Biochemist: The target is a death-on-curing family toxin from a type II toxin-antitoxin system of Lacticaseibacillus, and the binder is a nanobody.

The target sequence is MKYLSAASIIAINVRIQQRFGTTPSIRDAEALDYIVKSASQEVFGRVLYPEIEQLATFYLIKVTKKHVFNDANKRTALQSAVMFLDRNEYELKVDHQIRVAKQVVRIAQINGEPDSLRRETEMLVRESIIKL

The starting nanobody is EVQLVESGGGLVQAGGSLRLSCVASGITISGRVLAWYRQPPGNERDWVATIDPKNTSYADSVKGRFTVSRDNAKNTLYLQMNSLEPEDTATYYCWDALKDIWGQGTLVTVSS

The two are predicted to dock like this:
Amino acid sequence: MKYLSAASIIAINVRIQQRFGTTPSIRDAEALDYIVKSASQEVFGRVLYPEIEQLATFYLIKVTKKHVFNDANKRTALQSAVMFLDRNEYELKVDHQIRVAKQVVRIAQINGEPDSLRRETEMLVRESIIKL
Amino acid sequence: EVQLVESGGGLVQAGGSLRLSCVASGITISGRVLAWYRQPPGNERDWVATIDPKNTSYADSVKGRFTVSRDNAKNTLYLQMNSLEPEDTATYYCWDALKDIWGQGTLVTVSS
């Protein structure tokens, strides 16, 4: 399993903001550091997110919700998940990209991180990816 | 064409200070998101500090001891490291987020 670094996620946000002519600013760099370290965390010798769709969902939810950046958190979450999948030899099906983007909007709208949101998102990701 | 070159590393005793420099060429550092990372021997690169147009941010382990800054006239990023501890021993890298480019690194060794 190849994990994302904080640098990779910041680079995505900066490139998005350059494309839209906005000024990048990191609101909570410590939250990002914690997200990246948590992605590979083990409890009793087992990784918390052993399946590809589980870890992709972790990035989608955490990057969307933790307000790491002043702007473009939803778009950064989506592009971070895409980069993560690509590094692990998966890609999103072309006809599912809008569905996953809509799920990121839904993630942002729901309060907290209920288990039903996580499982819903994992199911969508599982249906949306192909192995390369 | 684009290069980041770190310097200022060396051997220092615990409690000492060093200032690292990262000279940029092929880009203008003004208005950019830049960062310092470090790689302790046998470990992964860890985030140290970030500077963006509005803010500076620091890892908990270096807060109050390290200061990141830039000098736009010299096109140079700095890391002032005070109250150094042996745990700060690492190769220090500067990084430009937009180009996703790293310097070659400069070694800092802190002895007890």

Where do they meet?

Structural biologist: The site combines a target loop, T23 to D28, with helical surfaces on either side, including A7, I10, V14, A29 and E30. Numbering is sequential along each chain and follows no antibody scheme. Every structure and binding effect here is computed rather than measured.

Biochemist: The first candidate carries D52T, in the nanobody's CDR2. What happens?

Structural biologist: Predicted affinity decreases sharply. Binder D52 rests against target S25 and hydrogen-bonds to the backbone of target I26. Threonine touches both residues but lacks that bond, and the hydrogen bond from binder N55 to target S25 also disappears. This suggests that packing alone cannot make up for polar contacts with the loop.

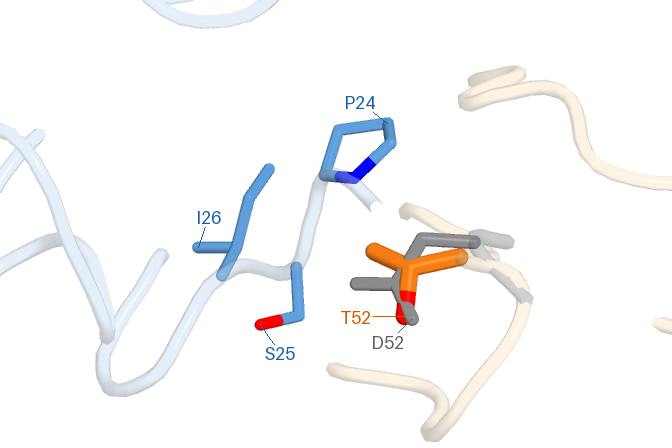
Close-up of D52T, with the old side chain in gray, the new one in orange and target P24, S25 and I26 in blue. Here and below, any dashes link polar atoms that lie close in one sampled model; the text follows the consensus of the predictions, so the two can differ.

Biochemist: What about an aromatic ring there, with D52Y?

Structural biologist: That is predicted to be harmful. Tyrosine lies against target S25 and I26, but the same hydrogen bonds are lost, and binder W47 loses contact with target A29 and D33. The ring may shift how the nanobody sits.

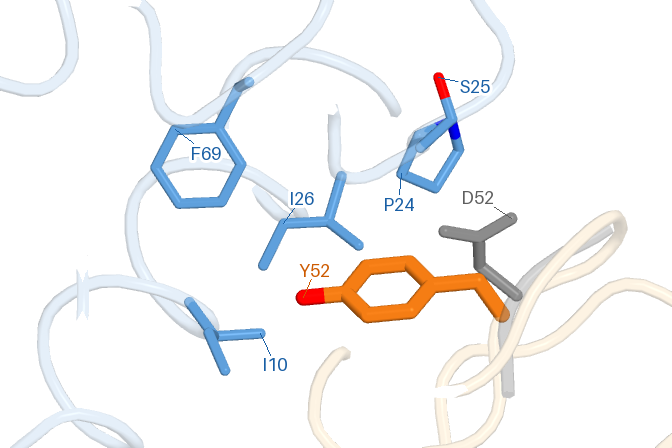
D52Y is shown with target I10, P24, S25, I26 and F69.

Biochemist: And P53W, next door?

Structural biologist: It is predicted to diminish binding greatly. Binder P53 sits against target T23, whereas the tryptophan candidate has no reliable bound structure, so there are no new contacts to interpret. Added bulk or the loss of proline's rigidity could be responsible.

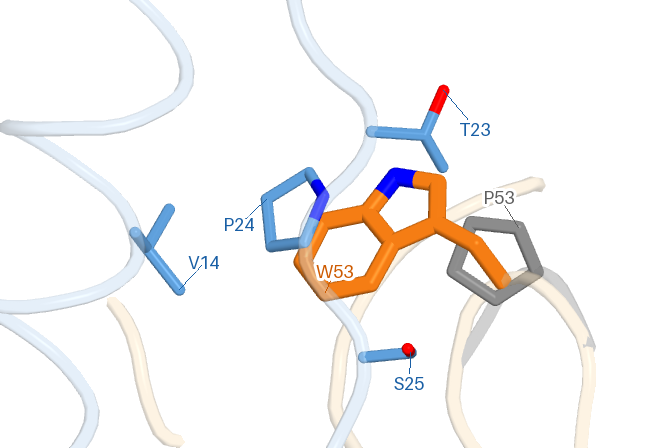
P53W appears beside target V14, T23, P24 and S25.

Biochemist: How does W95F fare, in CDR3?

Structural biologist: This replacement is predicted to be very harmful. Binder W95 spans target A7 and I10, while phenylalanine reaches only A7. A new hydrogen bond from binder D52 to target S25 does not compensate. The larger ring probably covers this nonpolar helix face better.

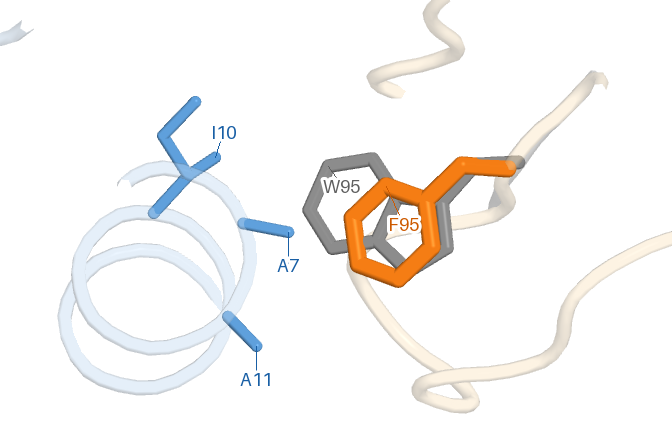
Close-up of W95F with target A7, I10 and A11.

Biochemist: What does a small polar residue do in D52S?

Structural biologist: Predicted affinity decreases, so the starting nanobody remains the best design so far. Serine only grazes target S25 and I26, apparently too short to reproduce aspartate's bond to the backbone. Hydrogen bonds from binder N55 to target S25 and from the binder's L98 backbone to target R15 also go.

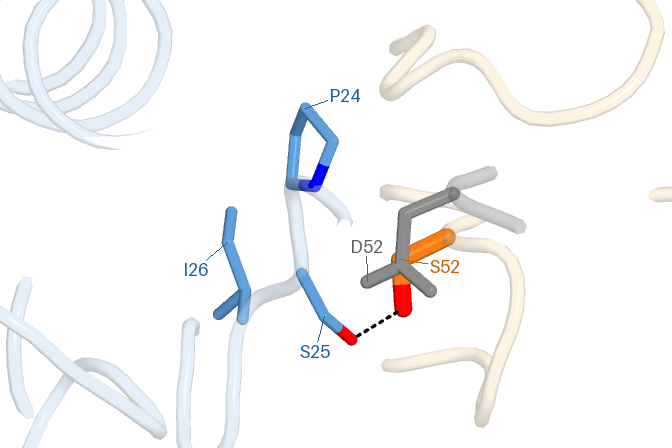
D52S is drawn with target P24, S25 and I26.

Biochemist: The next candidate pairs S57N with Y58I in CDR2. What is the result?

Structural biologist: Together they are predicted to boost binding, and both are carried forward. Binder S57 hardly reaches target I26 and A29, but asparagine hydrogen-bonds to both backbones and rests against A29. Binder position 58 only brushes target E30, before and after. Elsewhere, binder K54 and D60 gain contact with target S25 and E30 respectively, while binder K63 loses its salt bridge to E30. The asparagine's bonds are a plausible explanation, but neither replacement is tested alone.

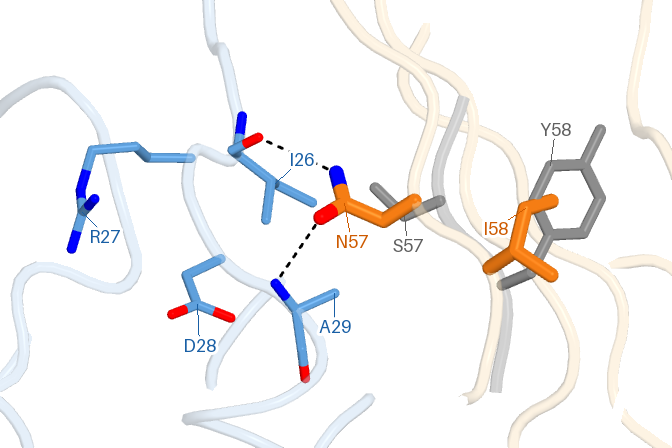
Close-up of S57N and Y58I with target I26, R27, D28 and A29.

Biochemist: On that new background, what about V33T in CDR1?

Structural biologist: It is predicted to diminish binding. Binder V33 touches target V14 and P24, and threonine keeps only V14. Binder K54 also leaves target S25, and binder N57 loses its bond to the target's A29 backbone. Threonine is close to valine in shape, so its hydroxyl probably suits this nonpolar patch less well than a methyl group.

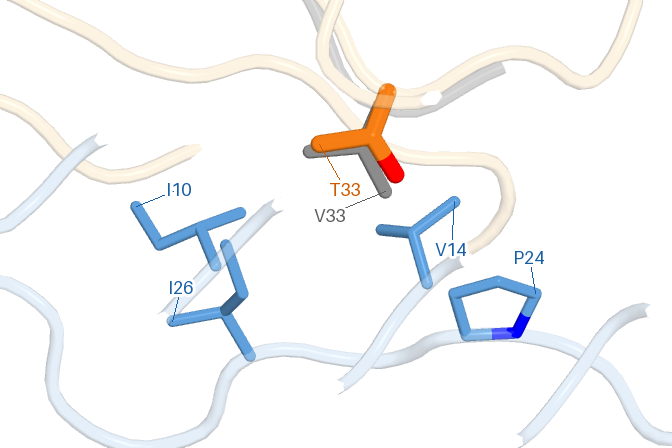
V33T is shown among target I10, V14, P24 and I26.

Biochemist: And if the new asparagine is replaced, with N57Y?

Structural biologist: Predicted affinity decreases steeply. Binder N57 bonds to the backbones of target I26 and A29, but with tyrosine the complex cannot be modelled with confidence. My inference is that a long ring cannot stand in for a compact amide so near the target's main chain.

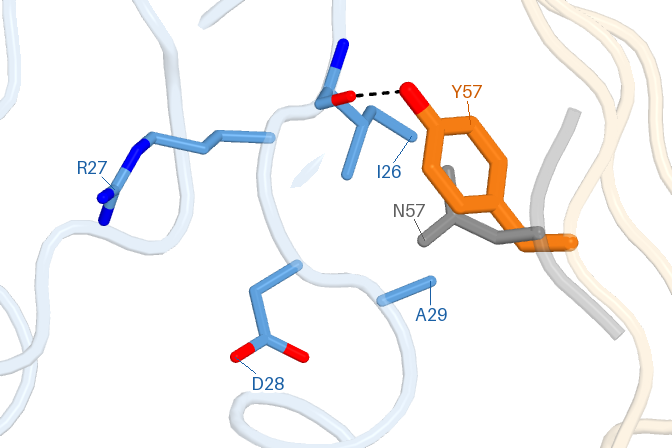
N57Y appears with target I26, R27, D28 and A29.

Biochemist: D52E keeps the negative charge. How does it do?

Structural biologist: It is predicted to be strongly harmful. No trustworthy binding arrangement emerges to compare with aspartate's contacts at target S25 and I26. Glutamate is a methylene longer, which suggests that charge is not enough and the carboxylate's placement matters.

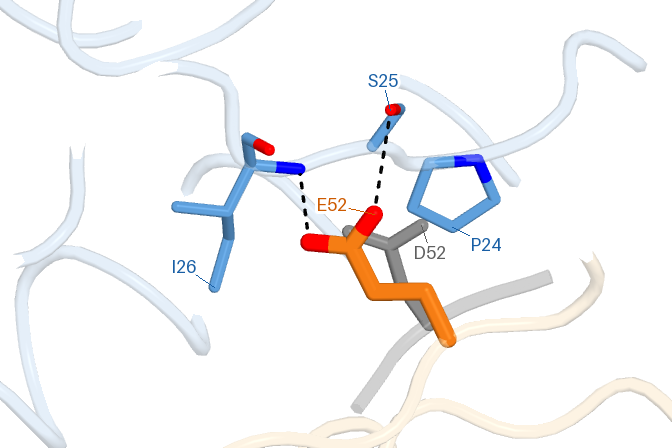
Close-up of D52E with target P24, S25 and I26.

Biochemist: What does D52T do now that the binder has N57 and I58?

Structural biologist: Again it is predicted to diminish binding. Threonine contacts target S25 and I26 without aspartate's bond to the I26 backbone, and binder N55 again loses its bond to S25. Having N57 nearby does not seem to make the binder's aspartate dispensable.

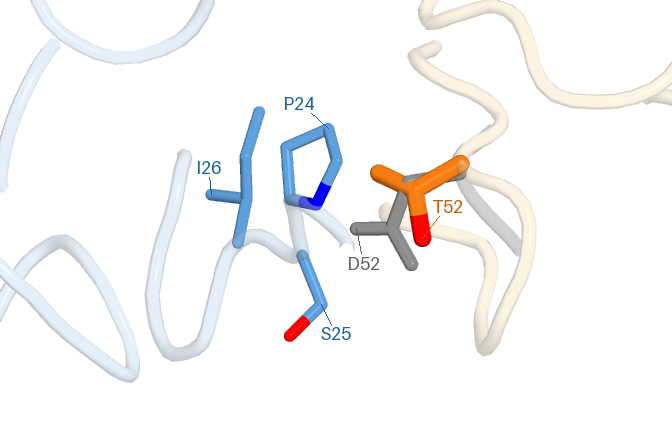
D52T is drawn beside target P24, S25 and I26.

Biochemist: K54G removes a CDR2 side chain altogether. What follows?

Structural biologist: Predicted affinity increases, making this candidate the best design so far. Binder K54 leans on target S25, whereas glycine scarcely meets it, and binder D52 gains a hydrogen bond to that serine. Glycine may let the CDR2 turn settle more comfortably, although the contacts alone do not establish why it helps.

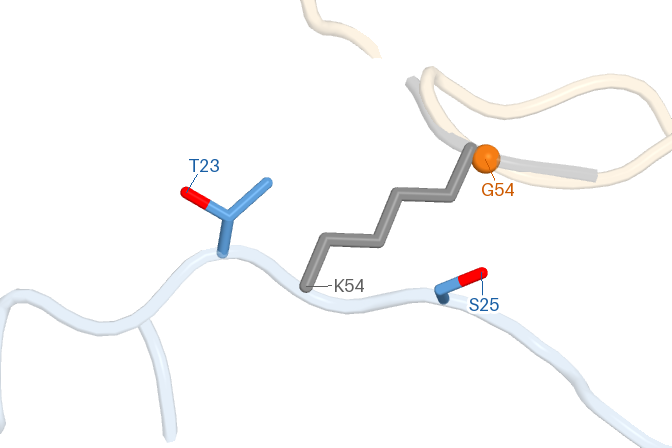
K54G is shown with target T23 and S25.

Biochemist: What comes of T50Y, also in CDR2?

Structural biologist: This replacement is predicted to be helpful, and it is kept too. Binder T50 touches only target I26, while tyrosine extends across target I10, I26 and A29. The bond from binder D52 to target S25 is lost, but broader coverage of nonpolar surface probably outweighs that.

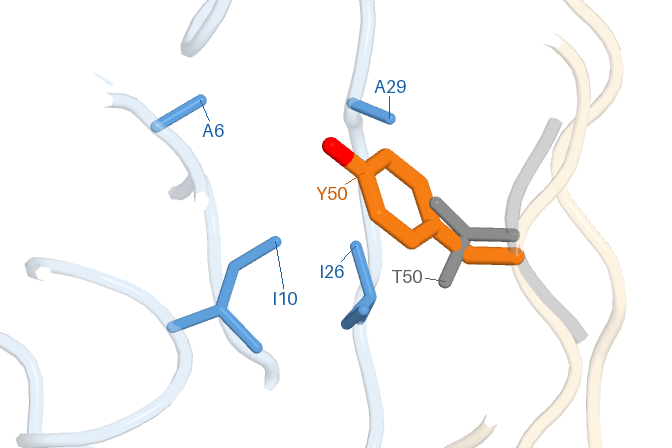
Close-up of T50Y with target A6, I10, I26 and A29.

Biochemist: With that tyrosine in place, how does D52W fare?

Structural biologist: It is predicted to diminish binding severely. Tryptophan touches target I10, V14, P24 and F69 as well as S25 and I26, but lacks aspartate's bond to the I26 backbone. Its neighbours rearrange: binder V33 trades target V14 and P24 for I10, and binder Y50 loses target I26. Target P24 gains contact with binder P53 and a backbone-to-backbone hydrogen bond with binder G54. The added contacts apparently cannot repay the lost bond and the disturbed packing.

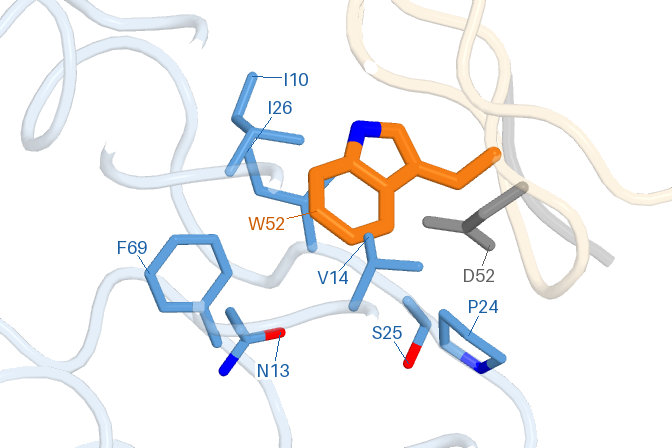
D52W appears among target I10, N13, V14, P24, S25, I26 and F69.

Biochemist: And D52E, on the binder that now has G54 and Y50?

Structural biologist: Once more, predicted affinity decreases by a wide margin. Aspartate holds the target's I26 backbone, while glutamate again yields no dependable model of the complex. The longer side chain seems to fit poorly in either background.

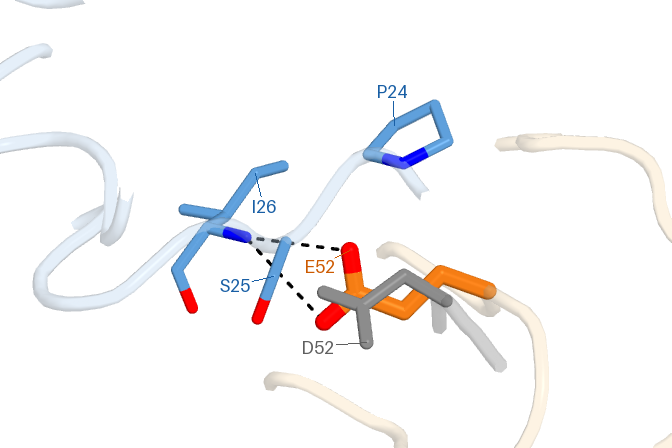
D52E is shown next to target P24, S25 and I26.

Biochemist: What about L98V in CDR3?

Structural biologist: That is predicted to be harmful, so leucine stays. Binder L98 lies along target V14, R15 and Q18, but valine retains only Q18. Both side chains are hydrophobic, so the likely difference is leucine's longer reach across the helix.

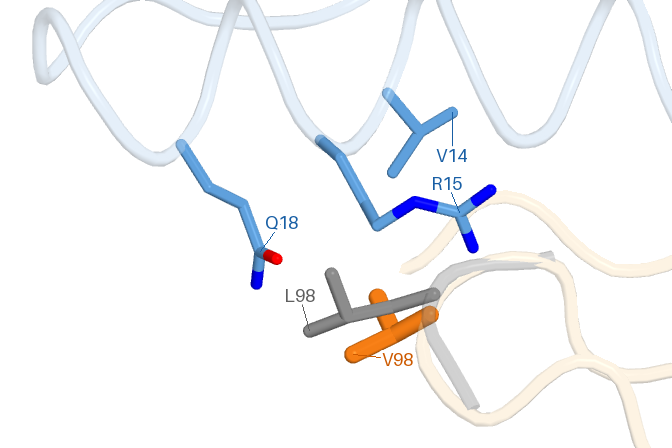
Close-up of L98V with target V14, R15 and Q18.

Biochemist: Which design is best overall?

Structural biologist: The one combining T50Y, K54G, S57N and Y58I. Its predicted binding is far better than the starting nanobody's, and its interface is modelled with confidence.

Its sequence is EVQLVESGGGLVQAGGSLRLSCVASGITISGRVLAWYRQPPGNERDWVAYIDPGNTNIADSVKGRFTVSRDNAKNTLYLQMNSLEPEDTATYYCWDALKDIWGQGTLVTVSS

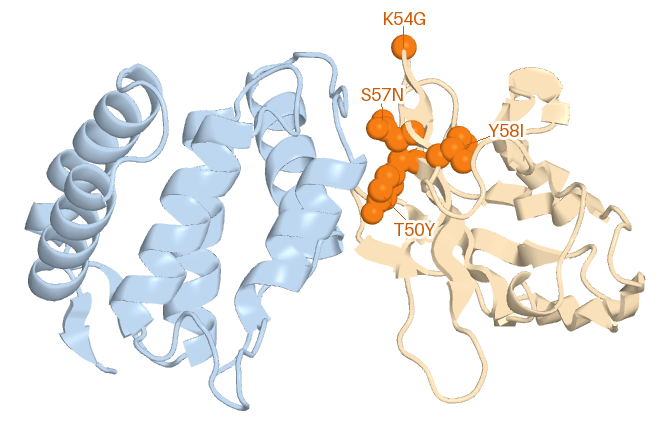
The whole final complex, with the target in pale blue, the binder in pale orange and the side chains that differ from the start as orange spheres.

Biochemist: So what does this target want from a binder?

Structural biologist: The predictions favor compact polar side chains that meet the target's backbone. Binder D52, N55 and N57 all bond to the backbone of target I26 in the final model, and N57 also bonds to that of target A29. Aspartate outperforms every alternative tried at binder position 52. Nearby in the binder, proline is preferred to tryptophan at 53 and glycine to lysine at 54, while the separate contribution of I58 is unknown.

Around that polar centre, they favor nonpolar surfaces with enough reach: binder Y50 over target I10, I26 and A29, binder V33 against target V14 and P24, binder W95 across target A7 and I10, and binder L98 along target V14, R15 and Q18. The framework takes part too, with binder W47 against target A29, E30 and D33, and binder D46 forming a salt bridge with target K37, though neither position is varied.

For the binder, the predictions argue against bulky rings at 52, 53 and 57, a longer acid or a small alcohol at 52, a hydroxyl at 33, and smaller side chains at 95 and 98. Extra packing appears to pay when the hydrogen bonds to the target's backbone stay intact.